The target is the bacterial flagellar assembly factor FliW: MKRYVFIEETAYAPFLWMQSLEDPHLCFVVVNPLEFLASYQIDVKPVEIQSLELSDLSQARILSIVVVREDPALITANLQGPLIINPATCQGKQVVLLTDRYHTRHYILQEAGQLQSEAPDTRGE

The starting antibody Fv, numbered sequentially along its heavy (H:) and light (L:) chains, with target residues left unprefixed, is: VH: EVQLVESGGGLVQPGGSLRLSCAASGFTSSLYAMTWVRQAPGKGLEWIGYIRLHDGNAYYASWAKSRSTISRDTSKNTVYLQMGSLRAEDMAVYYCARIIPIHRPRLDAWGQGTTVTVSS VL: AIRMTQSPSSFSASTGDRVTITCQASESISNYLSWYQQKPGKAPKLLIYYASKLQSGVPSRFSGSGSGTDFTLTISSLQPEDFATYYCAQFDVSSPLSIVFGGGTKVEIK

All structures and changes in binding described here come from computation, not measurement.

## Mutant 1

The predicted effect of H:Arg52→Thr/H:Tyr59→Phe on binding is strongly negative. In the starting template, H:Arg52 in CDR-H2 hydrogen-bonds to the Thr10 backbone and lies against Ala13, while H:Tyr59 rests on Thr10. Threonine may be too short to replace arginine, but the mutant cannot be placed reliably.

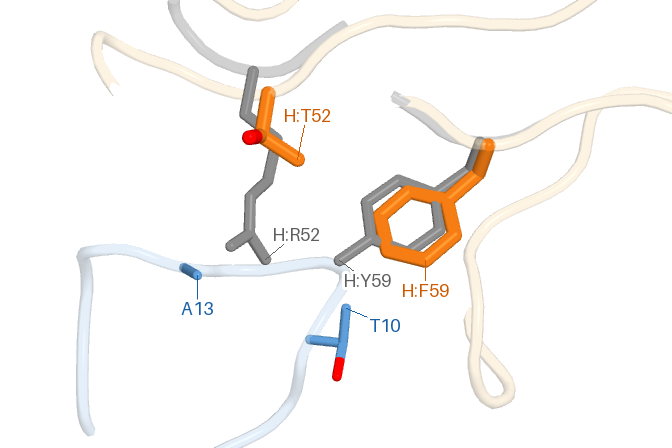
H:Arg52→Thr/H:Tyr59→Phe overlaid on the template's pose near Thr10 and Ala13, with old side chains gray, new ones orange and target residues blue. Each close-up shows one of several predicted models, with close polar atoms joined by dashes; the discussion ignores those that don't recur across predictions.

## Mutant 2

With H:Gly26→Ala/H:Ser30→Met/H:Tyr59→Asp/H:Arg106→Phe, the binder's hold is expected to loosen greatly. H:Ser30 and H:Arg106 hydrogen-bond to the backbones of Glu35 and Glu70, respectively, which their nonpolar replacements could not do. Aspartate also removes the ring beside Thr10. No dependable pose emerges to separate these effects.

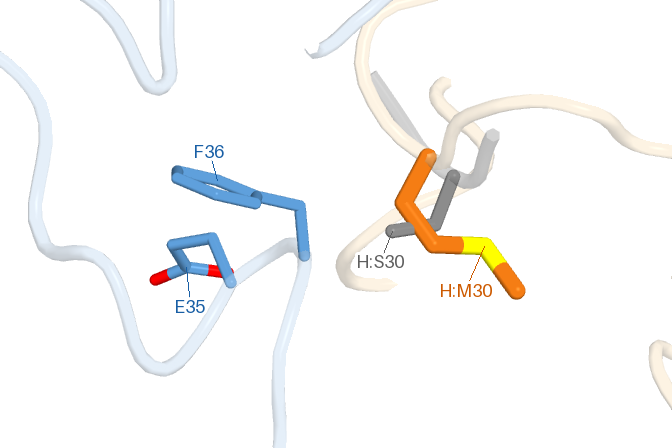
H:Ser30→Met overlaid on the template's pose near Glu35 and Phe36.

## Mutant 3

On this prediction, H:Ser30→Arg/L:Pro96→Thr would make binding stronger. H:Arg30 in CDR-H1 gives up serine's hydrogen bond and only grazes Glu35, although its charge complements that residue. In CDR-L3, L:Thr96 contacts Thr10 as proline did. L:Ser95 trades its bond to Thr10 for a backbone bond with Ala11, while L:Leu97 eases away from Ala11. These contacts do not clearly explain the gain. The mutant becomes the template.

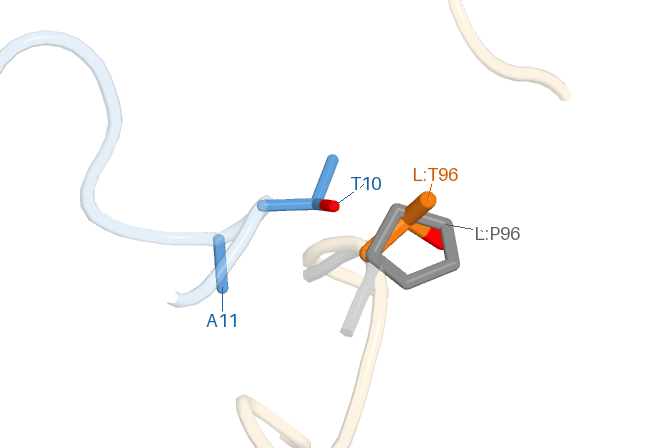
L:Pro96→Thr beside Thr10 and Ala11.

## Mutant 4

The modelled effect of H:His103→Phe/L:Leu97→Gly, judged against the template, is a large reduction in binding. H:His103 in CDR-H3 lies against Val68 and Glu70 and hydrogen-bonds to the latter, a bond that phenylalanine cannot supply. L:Leu97 has little contact to lose. The mutant's pose is uncertain, and so is the cause.

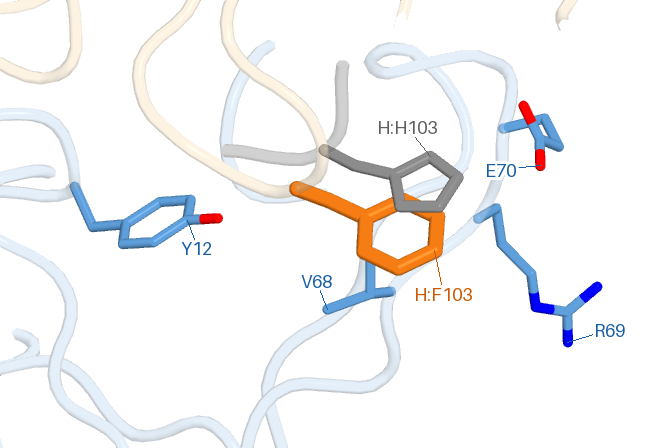
H:His103→Phe with Tyr12, Val68, Arg69 and Glu70.

## Mutant 5

H:His54→Asn/H:His103→Phe is evaluated computationally, and the call is strongly unfavorable. Both histidines combine ring packing with a hydrogen bond to a glutamate: H:His54 sits on Ala13 and Pro14 and bonds to Glu35. Altering both sites may be too disruptive, though no reliable complex confirms this.

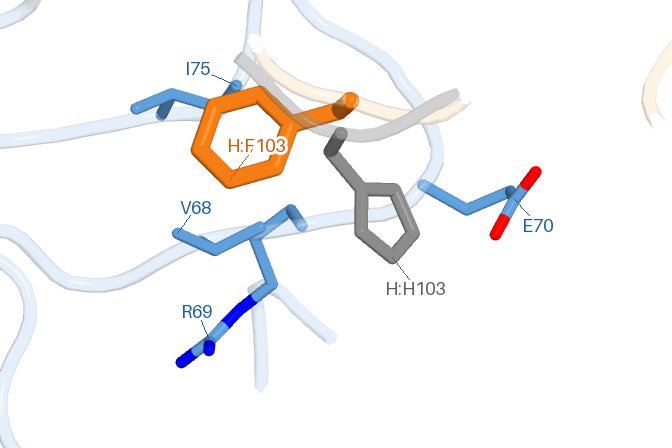
H:His103→Phe overlaid on the template's pose near Val68, Arg69, Glu70 and Ile75.

## Mutant 6

The computed effect of H:Tyr32→Asn/H:Ile102→Val/H:Arg104→Leu/L:Tyr32→Trp on binding is sharply negative. The mutations shrink the side chain against Leu109, trim the one against Tyr12, Phe15 and Trp17, remove the charge paired with Glu70, and replace a hydrogen-bond partner of Tyr12, respectively. Any could matter, and the new arrangement is unresolved.

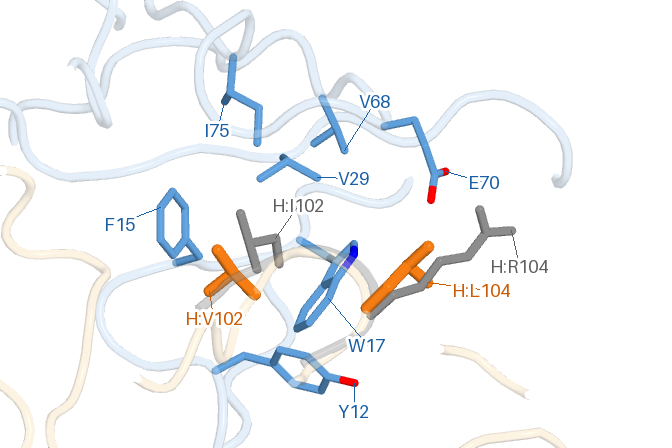
H:Ile102→Val/H:Arg104→Leu overlaid on the template's pose near Tyr12, Phe15, Trp17 and Glu70.

## Mutant 7

Provided H:Tyr32→Gly/H:Arg52→Asn/H:Tyr59→Phe/L:Ser95→Asn is present, the predicted hold loosens considerably. Glycine loses both the packing and the backbone hydrogen bond that H:Tyr32 makes with Leu109. The H:Arg98 salt bridge to Glu111 also disappears, as do the contacts of H:Val2 with Glu111 and H:Pro101 with Leu109.

Elsewhere, H:Asn52 bonds to the backbone of Ala13 instead of Thr10, H:Phe59 packs against Thr10, and L:Asn95 keeps the Ala11 bond. The losses cluster around Leu109 and Glu111, suggesting that the tyrosine supports this edge of the interface.

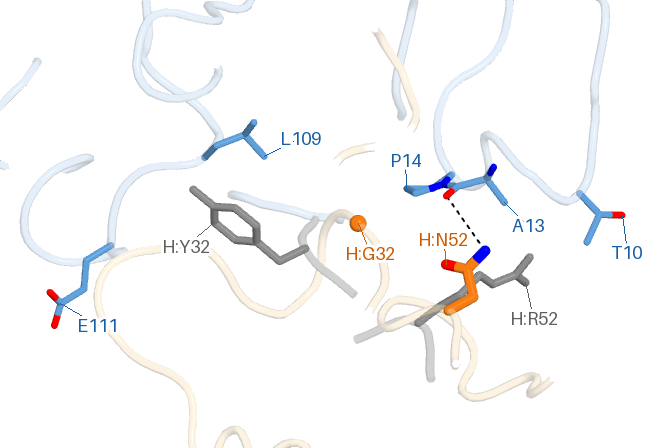
H:Arg52→Asn/H:Tyr32→Gly with Thr10, Ala13, Pro14, Leu109 and Glu111.

## Mutant 8

On this prediction, H:His54→Asn/L:Leu97→Gly would make binding weaker. Asparagine's amide preserves the Glu35 hydrogen bond and the Pro14 contact, but not the packing on Ala13. L:Gly97, like leucine, only brushes Ala11. H:Pro105 gains contact with Tyr12, yet H:Arg52 and L:Ser95 lose their bonds to the Thr10–Ala11 backbone, and H:Arg104 no longer packs against Glu70. These indirect losses may explain the decline.

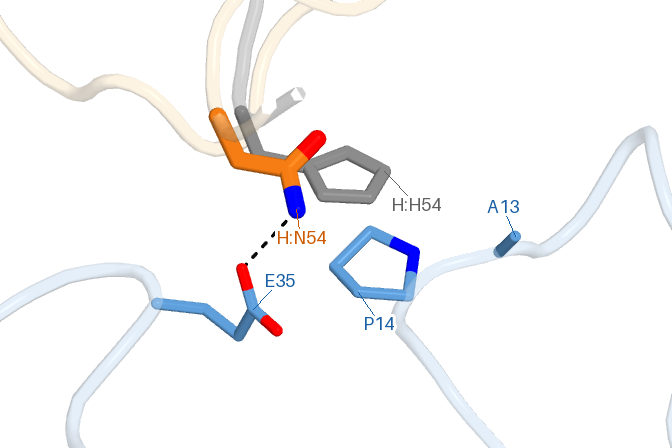
H:His54→Asn beside Ala13, Pro14 and Glu35.

## Mutant 9

Judged against the template, the expected effect of H:Gly26→Ala/H:His103→Phe is a large reduction in binding. Position 26 in CDR-H1 loses its backbone hydrogen bond with Ala112. H:Phe103 keeps Val68 but loses Glu70, against which L:Tyr49 also stops packing. A new salt bridge from H:Arg30 to Glu35 apparently does not compensate.

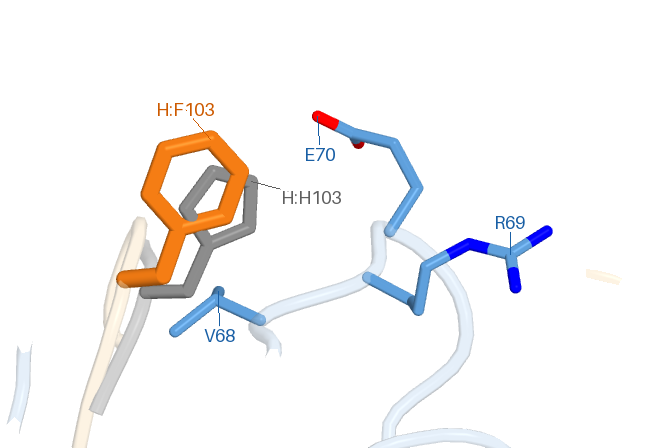
H:His103→Phe beside Val68, Arg69 and Glu70.

## Mutant 10

H:Ala33→Ser/H:His54→Asn/H:Pro105→Gly/L:Leu97→Gly is assessed in the model, and the call is favorable. H:Asn54 again bonds to Glu35, H:Ser33 just reaches Ala13, and neither glycine makes lasting contact. Around them, H:Tyr50 gains packing and a backbone hydrogen bond at Ala11, and H:Leu31 reaches Glu35. Contacts from H:Ser29 to Ile108, H:Pro101 to Leu109 and H:His103 to Val68 are lost.

This differs from mutant 8 only by H:Ala33→Ser/H:Pro105→Gly, so one or both reverse that result. Glycine may let CDR-H3 settle differently, since H:Arg104 now pairs with Glu9 rather than Glu70. All four mutations pass into the template.

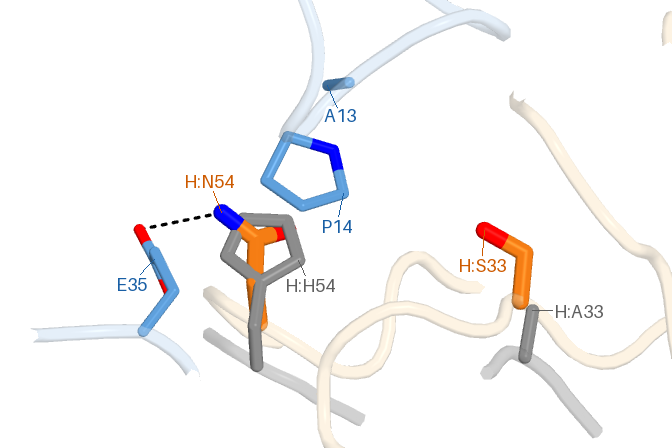
H:His54→Asn/H:Ala33→Ser beside Ala13, Pro14 and Glu35.

## Mutant 11

The predicted effect of H:Leu31→Ile/H:His103→Tyr/H:Arg104→Tyr/L:Ser95→Leu on binding is strongly negative. H:Leu31 fits a largely hydrophobic patch formed by Pro14, Phe15, Glu35, Phe36, Ile108 and Leu109, which isoleucine's earlier branch may suit poorly. The tyrosines replace a bond to the Arg69 backbone and the salt bridge to Glu9, and leucine adds bulk beside Thr10. Without a trustworthy pose, no single cause stands out.

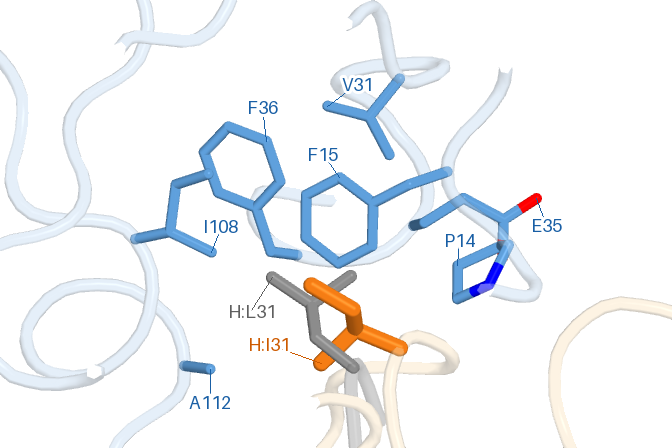
H:Leu31→Ile with Pro14, Phe15, Phe36 and Ile108.

## Mutant 12

With H:Gly26→Ala/H:His103→Phe on the present template, the binder's hold is expected to tighten. H:Phe103 exchanges histidine's bond to the Arg69 backbone for broader packing across Val68, Glu70 and Ile75. H:Ala26 makes no persistent contact. L:Thr96 regains Thr10 and the like-charge approach of H:Asp108 to Glu111 disappears, while H:Arg104 leaves Trp17 and L:Val93 leaves Glu9.

The same pair is costly in mutant 9. Here, however, H:Gly26 has no Ala112 bond to lose, histidine is no longer bonded to Glu70, and the phenyl ring reaches Ile75. That altered setting probably explains the reversal. Both mutations are kept.

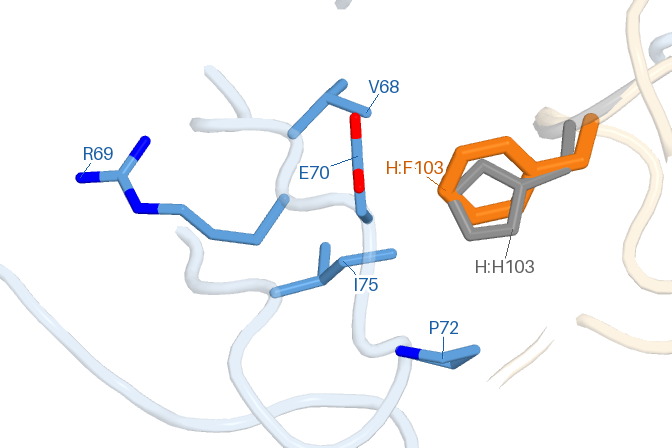
H:His103→Phe with Val68, Arg69, Glu70, Pro72 and Ile75.

## Mutant 13

On this prediction, H:Leu31→Ser/H:Tyr59→Ser would make binding much weaker. Small, polar serines would probably leave the hydrophobic patch around Phe15 and Phe36 unfilled and Thr10 less covered. The model offers no firm placement.

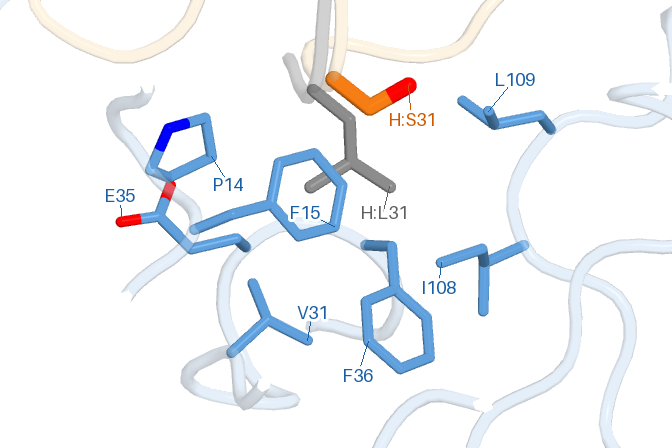
H:Leu31→Ser overlaid on the template's pose near Pro14, Phe15, Phe36, Ile108 and Leu109.

## Mutant 14

The computed effect of H:Pro101→Val/H:Ile102→Phe, relative to the template, is a steep reduction in binding. H:Pro101 rests on Tyr12, and H:Ile102 nestles among Tyr12, Phe15, Val29 and Val68. A phenyl ring may crowd this site, and losing proline may relax the loop, but the pose is too uncertain to tell.

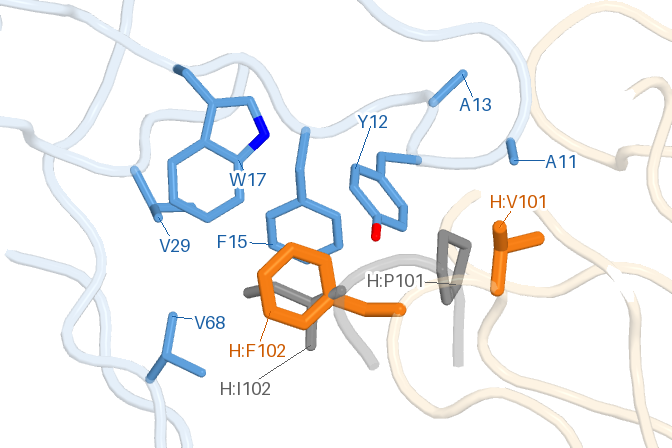
H:Ile102→Phe/H:Pro101→Val with Tyr12, Phe15, Val29 and Val68.

## Mutant 15

H:Phe27→Tyr/H:Arg106→Tyr is evaluated in the model, and the call is strongly unfavorable. H:Phe27 lies against Ala112 and gains only a hydroxyl. H:Arg106 bonds to the Glu70 backbone and lies along Pro72, an arrangement a rigid, neutral ring may not reproduce. No reliable pose is available to test this.

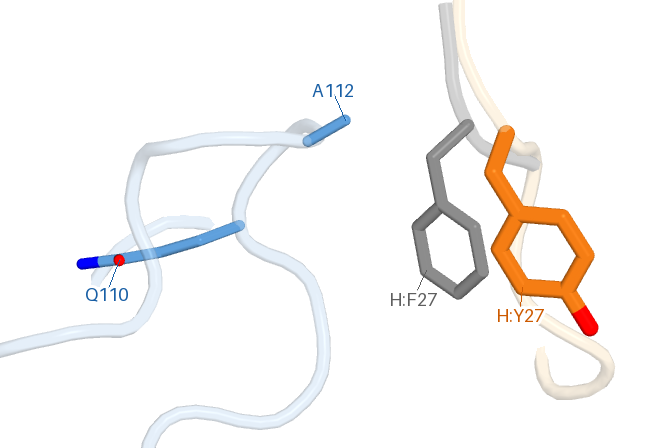
H:Phe27→Tyr overlaid on the template's pose near Gln110 and Ala112.

## What FliW favors

The best design is mutant 12, predicted to bind far better than the starting Fv through a confidently modelled interface: VH: EVQLVESGGGLVQPGGSLRLSCAASAFTSRLYSMTWVRQAPGKGLEWIGYIRLNDGNAYYASWAKSRSTISRDTSKNTVYLQMGSLRAEDMAVYYCARIIPIFRGRLDAWGQGTTVTVSS VL: AIRMTQSPSSFSASTGDRVTITCQASESISNYLSWYQQKPGKAPKLLIYYASKLQSGVPSRFSGSGSGTDFTLTISSLQPEDFATYYCAQFDVSSTGSIVFGGGTKVEIK

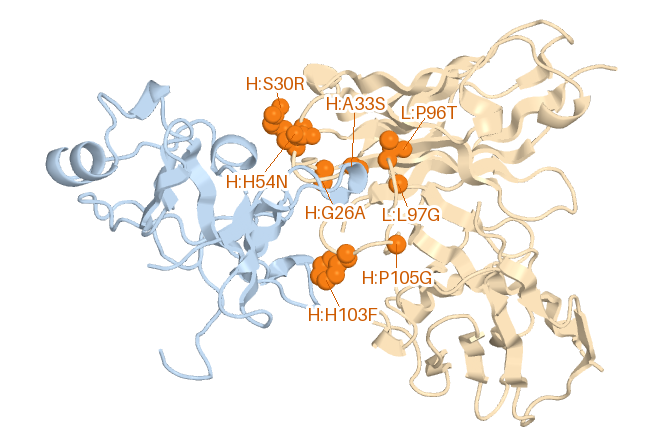
The final complex, with FliW pale blue, the binder pale orange and side chains that differ from the start as orange spheres.

The predictions favor a hydrophobic core supplied by the heavy chain: leucine at H:31 against Phe15, Phe36 and their neighbors, isoleucine at H:102 between Tyr12 and Val68, and tyrosine at H:32 on Leu109. Phenylalanine at H:103 suits Val68 and Ile75, but is favored only alongside H:Ala26 and the mutations of mutant 10.

Around this core, the models place positive charges against an acidic rim: H:Arg30 with Glu35, H:Arg98 with Glu111, H:Arg104 with Glu9 and L:Lys53 with Glu70. H:Arg52 and H:Arg106 donate hydrogen bonds to the target's backbone, while H:Tyr50, H:Tyr59, L:Phe91 and L:Thr96 cover Thr10 and Ala11.

The predictions argue against shrinking or reshaping the side chains at H:31, H:32 and H:102, or replacing the arginines at H:52, H:104 and H:106. Because every mutant combines mutations, these warnings are inferences, and a mutation disfavored on one template may still suit another.